Researcher: The target is a CAP domain-containing protein from Qipengyuania, possibly just one domain of it, and the binder is a 75-residue minibinder.

Target: MSDRQASHILALHNREREALGLPKLKWNRALEREAKQWGHELASMGRLQHADNAVRNGTGENLWMGTAGQWPVETMVNMFIDEKRHYRHGNFPEISRTGRWADVAHYTQVIWRDTQEVGCSVVNDHGWDVLVCRYWPAGNVWGRKAY

Starting design: DDELDEEEMLELARVFKALMYGSPKERQKLIKEFLKKTKSPKVRKVLKKMQKKIDDANGEIDKYELFIIFGFLFV

Folding the sequences together gives this model.
Amino acid sequence: MSDRQASHILALHNREREALGLPKLKWNRALEREAKQWGHELASMGRLQHADNAVRNGTGENLWMGTAGQWPVETMVNMFIDEKRHYRHGNFPEISRTGRWADVAHYTQVIWRDTQEVGCSVVNDHGWDVLVCRYWPAGNVWGRKAY
Amino acid sequence: DDELDEEEMLELARVFKALMYGSPKERQKLIKEFLKKTKSPKVRKVLKKMQKKIDDANGEIDKYELFIIFGFLFV
């Protein structure tokens, strides 16, 4: 993934975090490489699936998939951030006004205070565009607040 | 031409989520409400296609069918 795309993805995360008074994330190239590898797997399968916990080794994960060539990567990330419309501050998983934590869980990972690093990759393969973002340390810890 | 702008894409994402977690009866109601609210002809075209699928299935539609119509999924 290009340095320009990586900088933009990072900036979208950090704009939201700065608005909440949270520390900025740093980009992690190892997370980016792992995200690329998983993205190719997902594209080959033609479906979204989180990597097993053993493979993730303490990292969080946000996933996006769509028909190739139709969506800017910025829009993929903004679909995660748009979930803030339903966010209710509290202990995970009690963080959604809808009553379903999955409605806001991409957002709470973006704004997870204790998460320090992010690495993402968008892969184009098998007719799909797949975004994988990996976060270290993992957010969305049950019983904990995002910030 | 037929390209959605970012606001139209975000609008579809909100519709996708509402339909994904709704009951069959809620889906039929929600799609009607979204059709009334949208100001985008492009979004309306997608929603009308989805309404037909939902009505044909009596509201019993799964994530795969939503993906086929919206062209994206996220987890």

How does the design sit?

Modeller: All the structures and binding outcomes here come from prediction, not measurement. The binder's C-terminal strand pairs with a target strand through backbone hydrogen bonds, Leu73 to target Met65 and Val75 to target Leu63. Just before it, binder Gly71 bonds to target Thr67. Binder Phe72 and Phe74 lie against the target's Trp64 and Met79.

The binder's first helix lays Met9, Leu10 and Ala13 along the target's helical face, while its Arg14 and Lys17 form salt bridges with target Asp82 and Glu83. From the fourth helix, binder Phe67 reaches target Met65 and Trp128.

Researcher: Call the best design so far the reference. In the first round, where does R14E+L73F stand against it?

Modeller: Behind it in predicted binding, so the starting design stays. Binder Glu14 forms a hydrogen bond with target His86, but gives up the salt bridge to Asp82 and puts a negative charge near that acid. Binder Phe73 keeps leucine's contacts with target Leu48 and Met65. That makes the charge reversal the likelier cause, though this pair cannot prove it.

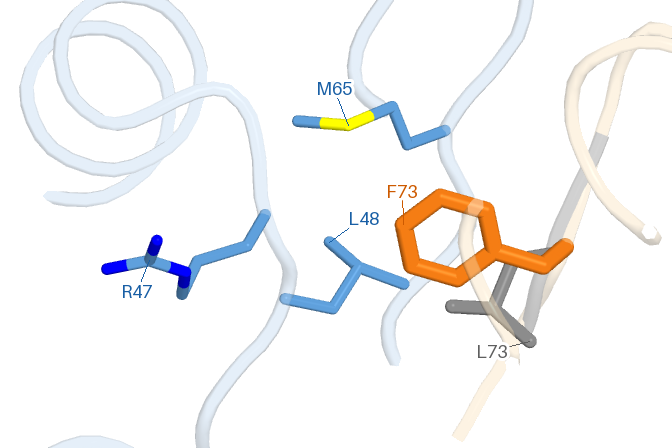
L73F beside target Arg47, Leu48 and Met65, with the old side chain gray, the new one orange and target residues blue. Dashes in these pictures mark polar contacts in a single prediction; the text counts only contacts that most of the models share.

Researcher: Does L10Y+F70E hurt or help?

Modeller: It hurts predicted binding badly, and the variant has no reliable placement on the target. Binder Leu10 fits against target Asn78, Met79 and Asp82, where tyrosine may be too bulky. Binder Phe70 only grazes target Trp71, but a charge in its place could disturb the binder's own packing. Either change could be responsible.

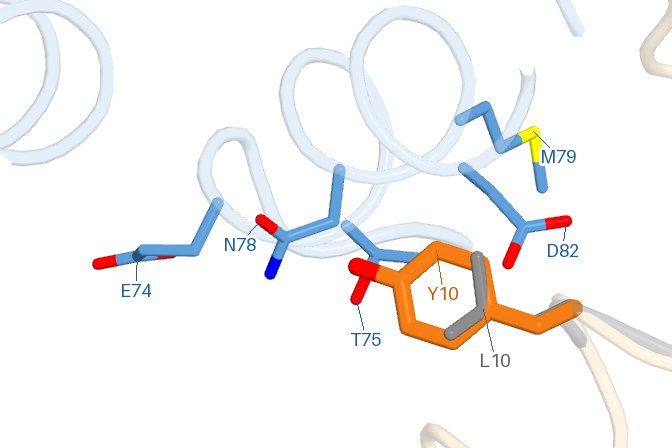
L10Y overlaid on the earlier design's pose, near target Thr75, Asn78, Met79 and Asp82.

Researcher: Does F67V show enhanced affinity?

Modeller: Yes, predicted affinity is enhanced, and this becomes the reference. The smaller valine on the binder's fourth helix still touches target Trp128 but lets go of Met65. Elsewhere, binder Glu6 gains a hydrogen bond to target Thr75, while Leu10 loses touch with target Asp82. Perhaps removing the rigid ring lets the binder settle more comfortably.

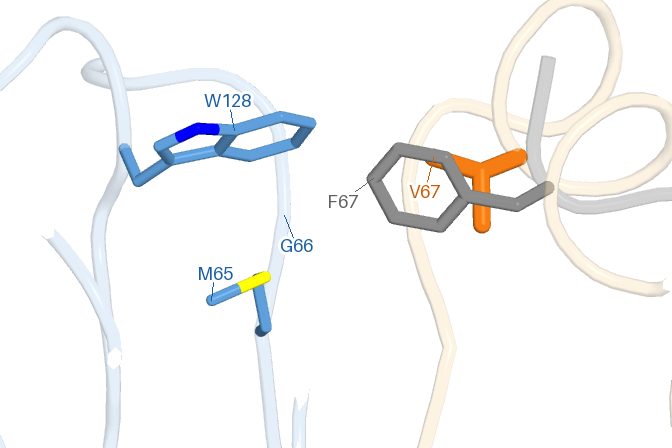
F67V beside target Met65, Gly66 and Trp128.

Researcher: Should Y64E bind worse than the reference?

Modeller: Yes, it is predicted to bind far worse, with no dependable pose. Binder Tyr64, also on the fourth helix, has no lasting contact with the target, so the contacts don't explain this. The ring may support the binder's fold, or the new charge may be unwelcome there.

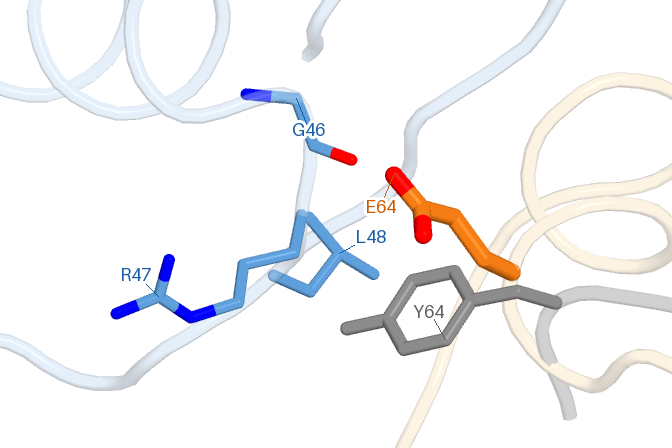
Y64E near target Gly46, Arg47 and Leu48.

Researcher: Does K63Q strengthen binding?

Modeller: Yes, the prediction is stronger, and the change is carried forward. Neither lysine nor glutamine at this neighbouring binder position touches the target consistently in this comparison. The change removes a positive charge, but the contacts offer no reason for the gain.

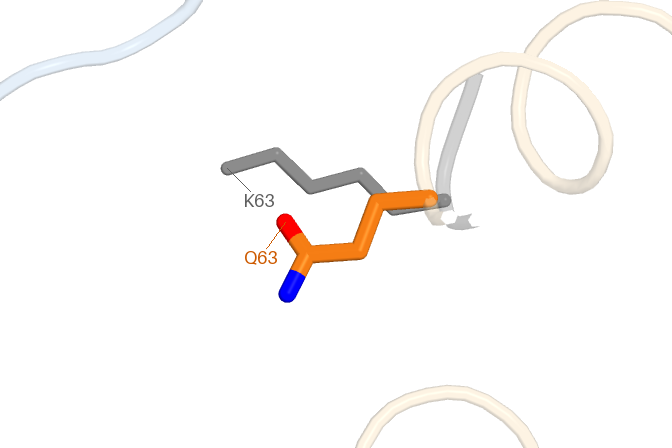
K63Q, with no target residue close enough to be drawn.

Researcher: Where does R14M stand against this reference?

Modeller: Far behind in predicted binding. Methionine is long but uncharged, so it cannot form the salt bridge to target Asp82, and it only brushes Arg85 and His86. Binder Glu6, Met9 and Leu10 also lose contacts with target Thr75, Pro72 and Asn78, respectively. I infer that the salt bridge helps seat the first helix, even with the target's positive Arg85 close by.

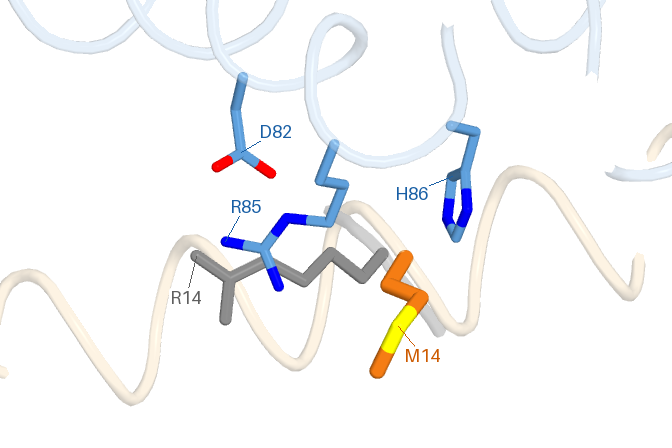
R14M beside target Asp82, Arg85 and His86.

Researcher: Does R14M+V75I hurt or help?

Modeller: It hurts the prediction heavily. Isoleucine at the binder's C-terminus keeps valine's backbone bonds and extends to target Gln49 and His50. But the bridge to target Asp82 is again missing, and the first helix again loses contacts. R14M alone is enough for a drop of this kind, and V75I does not rescue it.

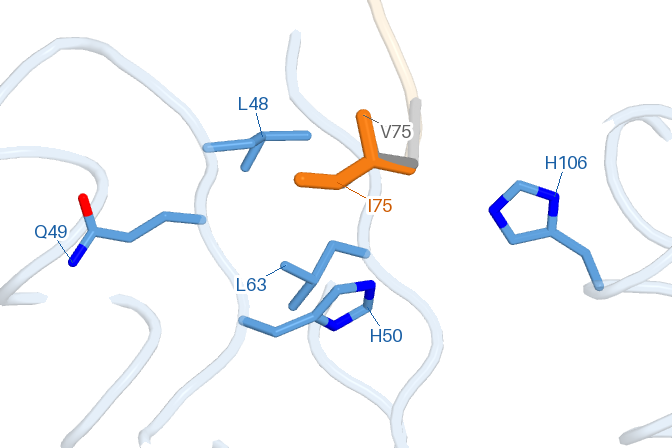
V75I among target Leu48, Gln49, His50, Leu63 and His106.

Researcher: Does R14H give enhanced affinity?

Modeller: No, predicted affinity is greatly diminished. Histidine is shorter than arginine and mostly neutral, and it makes only a glancing contact with target His86. The Asp82 bridge goes, as does binder Glu6's bond to target Thr75. Being polar is apparently not enough here without arginine's reach and charge.

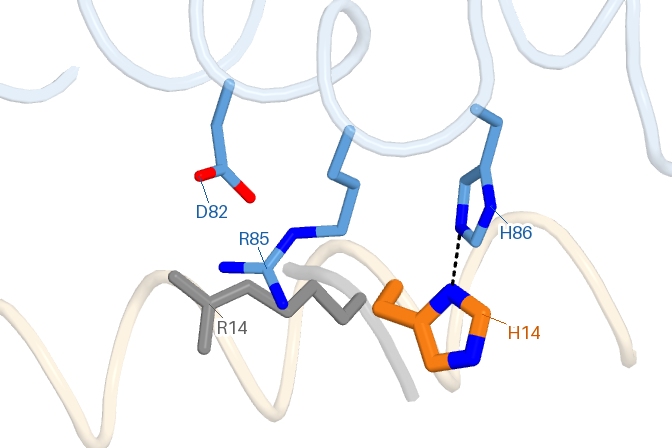
R14H beside target Asp82, Arg85 and His86.

Researcher: Should F74Y bind worse?

Modeller: No, it is expected to bind about the same, so the reference keeps phenylalanine. In the binder's strand, either ring nestles against target Trp64, Met79, Phe80 and His106. The added hydroxyl seems to be accommodated without finding a useful partner.

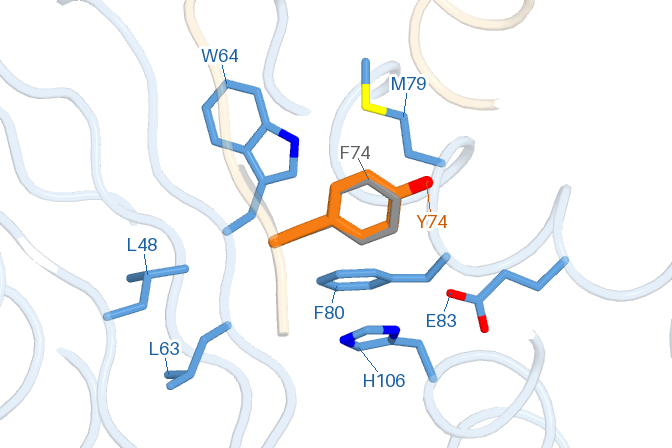
F74Y among target Trp64, Met79, Phe80 and His106.

Researcher: Does L73F on its own strengthen binding?

Modeller: No, predicted binding stays about the same, and it is not adopted. Both binder side chains rest against target Leu48, and the backbone bond to Met65 holds. This also supports blaming R14E in the first round, although the reference has changed since.

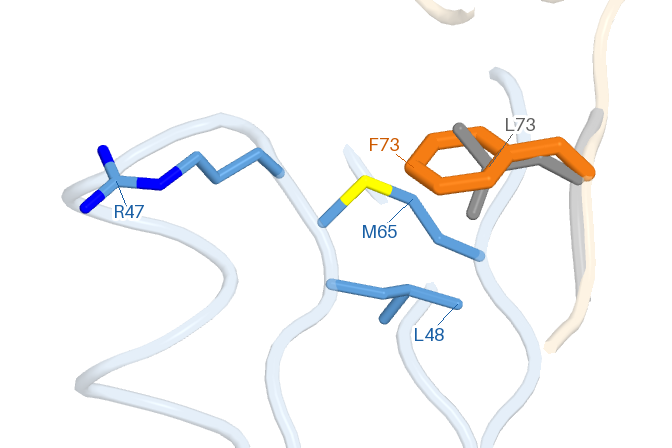
L73F beside target Arg47, Leu48 and Met65.

Researcher: Where does F72Y+L73M stand?

Modeller: Far behind in the prediction, with no trustworthy pose. Binder Phe72 sits against target Trp64, Trp71 and Met79, a greasy patch where a hydroxyl could be crowded or left without a partner. Since position 73 tolerates phenylalanine, I suspect F72Y more, but the changes are not separated.

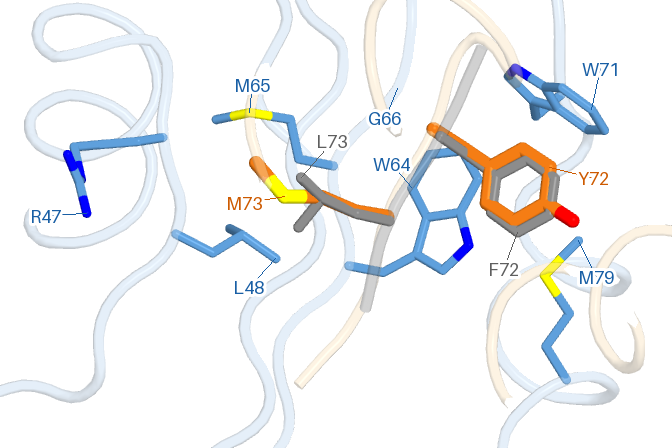
F72Y+L73M near target Leu48, Trp64, Met65, Trp71 and Met79.

Researcher: Does A18V+F74H hurt or help?

Modeller: It hurts predicted binding severely, and the binder's placement becomes uncertain. Histidine puts a smaller, more polar ring where binder Phe74 meets target Trp64, Met79 and Phe80. Binder Ala18 makes no regular contact with the target, but a branched valine could strain the first helix. Both explanations remain open.

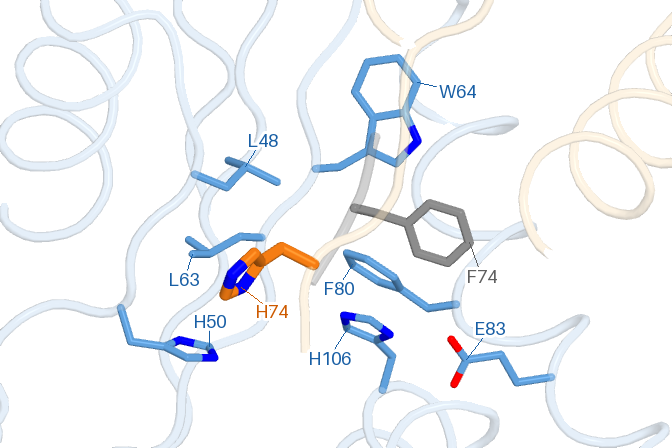
F74H among target Leu63, Trp64, Phe80 and His106.

Researcher: Does V67M+L73V show enhanced affinity?

Modeller: Yes, it is enhanced in the prediction, and both changes enter the reference. By this stage binder Val67 has no persistent target contact, whereas methionine reaches target Met65 and Trp128. Its flexible chain may fit there more easily than the original phenylalanine. Binder Val73, a residue well suited to strands, retains the Leu48 contact and the backbone bond to Met65 on the target. The credit belongs to the pair.

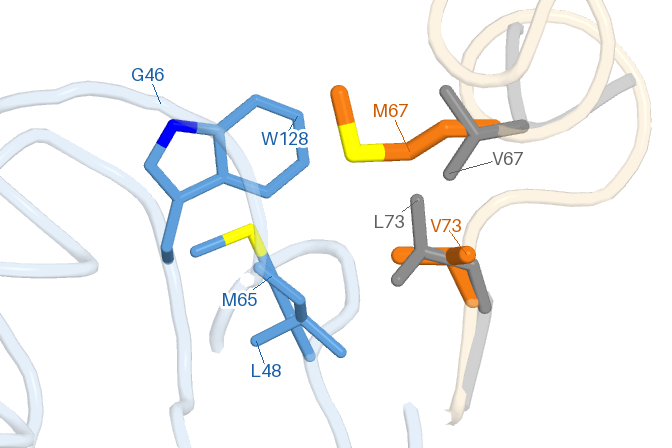
V67M+L73V beside target Gly46, Leu48, Met65 and Trp128.

Researcher: Should F74L bind worse than that?

Modeller: Yes, worse by prediction. Binder Leu74 still touches target Trp64, Phe80 and His106, but here loses Met79. Binder Lys17 also shifts its hydrogen bond from the backbone of target Ala102 to that of Met79. Leucine is hydrophobic, but probably fills this aromatic pocket less well than a broad ring.

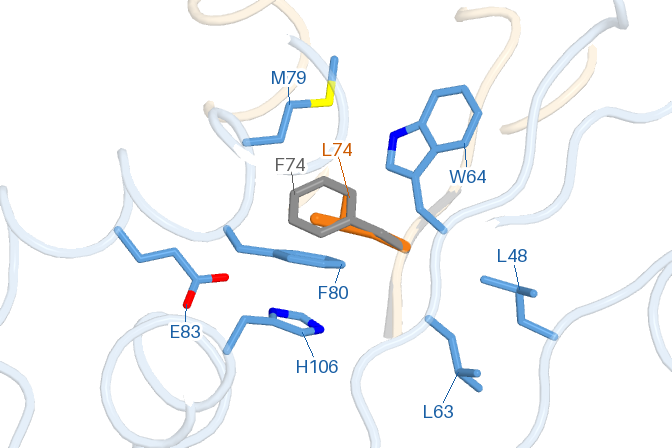
F74L among target Trp64, Met79, Phe80 and His106.

Researcher: Does Y21F+F72Y strengthen binding?

Modeller: No, predicted binding gets much weaker, and no convincing pose emerges. Binder Tyr21, which lies against target Arg100 and Ala102, loses its hydroxyl, while binder Phe72 gains one beside target Trp64, Trp71 and Met79. Both variants containing F72Y lose their pose, which adds to the suspicion without isolating it.

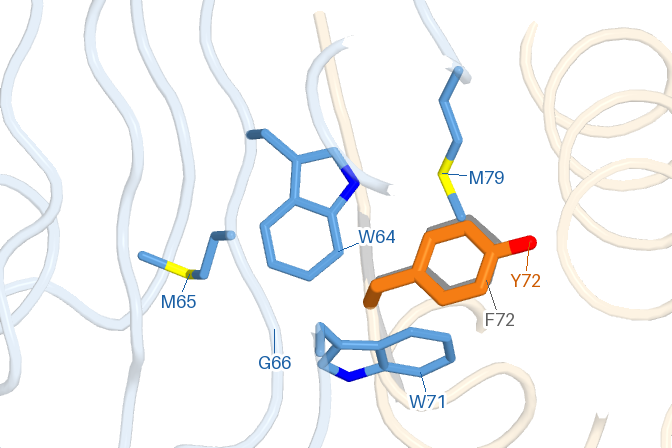
F72Y beside target Trp64, Met65, Trp71 and Met79.

Researcher: Where does G71P+F74L stand?

Modeller: Far behind in modelled binding. Gly71, in the loop leading into the binder's strand, makes backbone hydrogen bonds to target Thr67 and Trp71. Proline here loses both and merely leans against the tryptophan. Binder Leu74 does reach target Met79 this time, but the first helix loses contacts with target Pro72, Thr75 and Asn78. The drop exceeds that of F74L alone, suggesting that proline adds a cost.

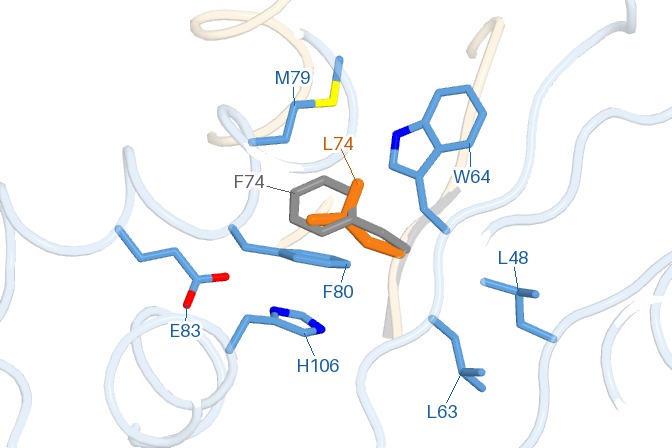
F74L near target Leu63, Trp64, Met79, Phe80 and His106.

Researcher: Does A13S+V75I hurt or help?

Modeller: Neither, as predicted, so the reference stands. Binder Ser13 is small enough to keep alanine's contact with target Met79. Binder Ile75 adds contacts with target Gln49 and His50, while Glu6 loses its bond to target Thr75. Both positions seem to accept a modest change, though opposing effects could be cancelling.

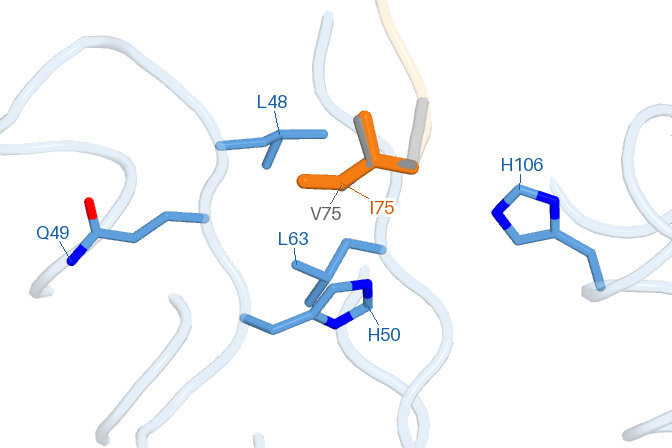
V75I beside target Leu48, Gln49, His50, Leu63 and His106.

Researcher: Does L66M+G71P give enhanced affinity?

Modeller: No, computed affinity is sharply diminished. Position 66 on the binder's fourth helix stays out of steady reach of the target with either residue. Binder Pro71 keeps the backbone bond to target Thr67 in this variant, but loses the one to Trp71. Binder Met9 and Leu10 slip away from target Pro72 and Asn78, so the contacts point toward the proline.

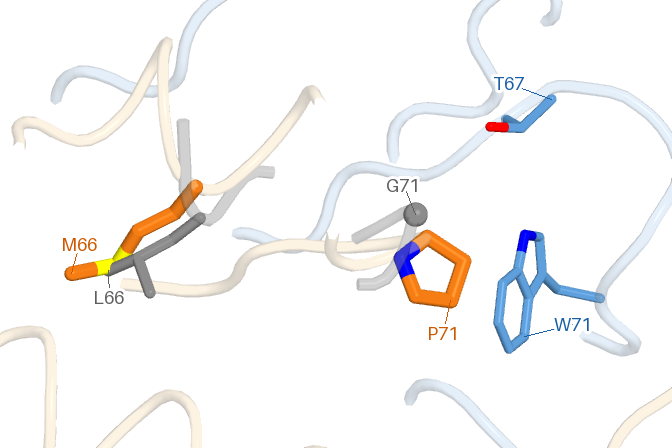
L66M+G71P, with target Thr67 and Trp71.

Researcher: Should G71P alone bind worse?

Modeller: Yes, it is predicted to bind far worse, so proline suffices for a large loss. The bond to target Thr67 survives, but every Pro71 variant loses the backbone bond to target Trp71 and binder Met9's contact with target Pro72. Here binder Met67 also trades target Met65 for Arg47. Proline has no backbone NH and cannot bend as glycine does, so it probably distorts the entry into the strand.

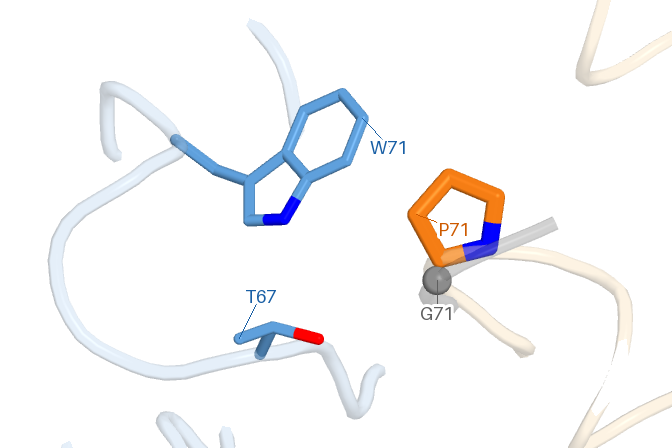
G71P beside target Thr67 and Trp71.

Researcher: Which design is best overall?

Modeller: The one from the V67M+L73V round, which differs from the start by K63Q+F67M+L73V.

Final design: DDELDEEEMLELARVFKALMYGSPKERQKLIKEFLKKTKSPKVRKVLKKMQKKIDDANGEIDQYELMIIFGFVFV

It is predicted to bind far better than the starting design, with a confidently modelled interface. In this complex, binder Gln63 also forms a hydrogen bond to the backbone of target Leu48.

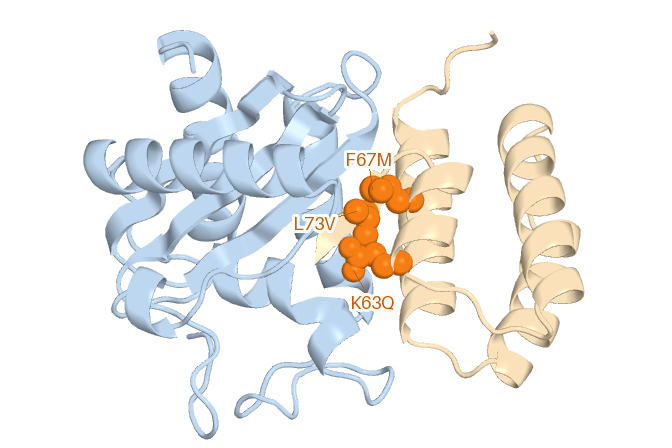
The whole final complex, with the target pale blue, the binder pale orange and side chains that differ from the start as orange spheres.

Researcher: What does this target want from a binder?

Modeller: The predictions favor a strand paired with target Leu63 and Met65, entered through glycine at binder position 71. They favor phenylalanine at 72, against target Trp64, Trp71 and Met79, and a large aromatic, phenylalanine or tyrosine, at 74. Binder positions 73 and 75 accept some variety of hydrophobic side chains beside target Leu48.

On the first helix, they favor Arg14 opposite target Asp82. The best design also retains Leu10, a small residue at 13 and the Lys17 bridge to target Glu83, though Lys17 is never varied. On the fourth helix, they favor Gln63, Tyr64 and, together with Val73, a flexible Met67 against target Met65 and Trp128.

They argue against giving up the positive charge at binder position 14, and against glutamate at 64, proline at 71 or leucine at 74. Tyrosine at 10 or 72, glutamate at 70 and histidine at 74 also call for caution, although each appears only alongside another change.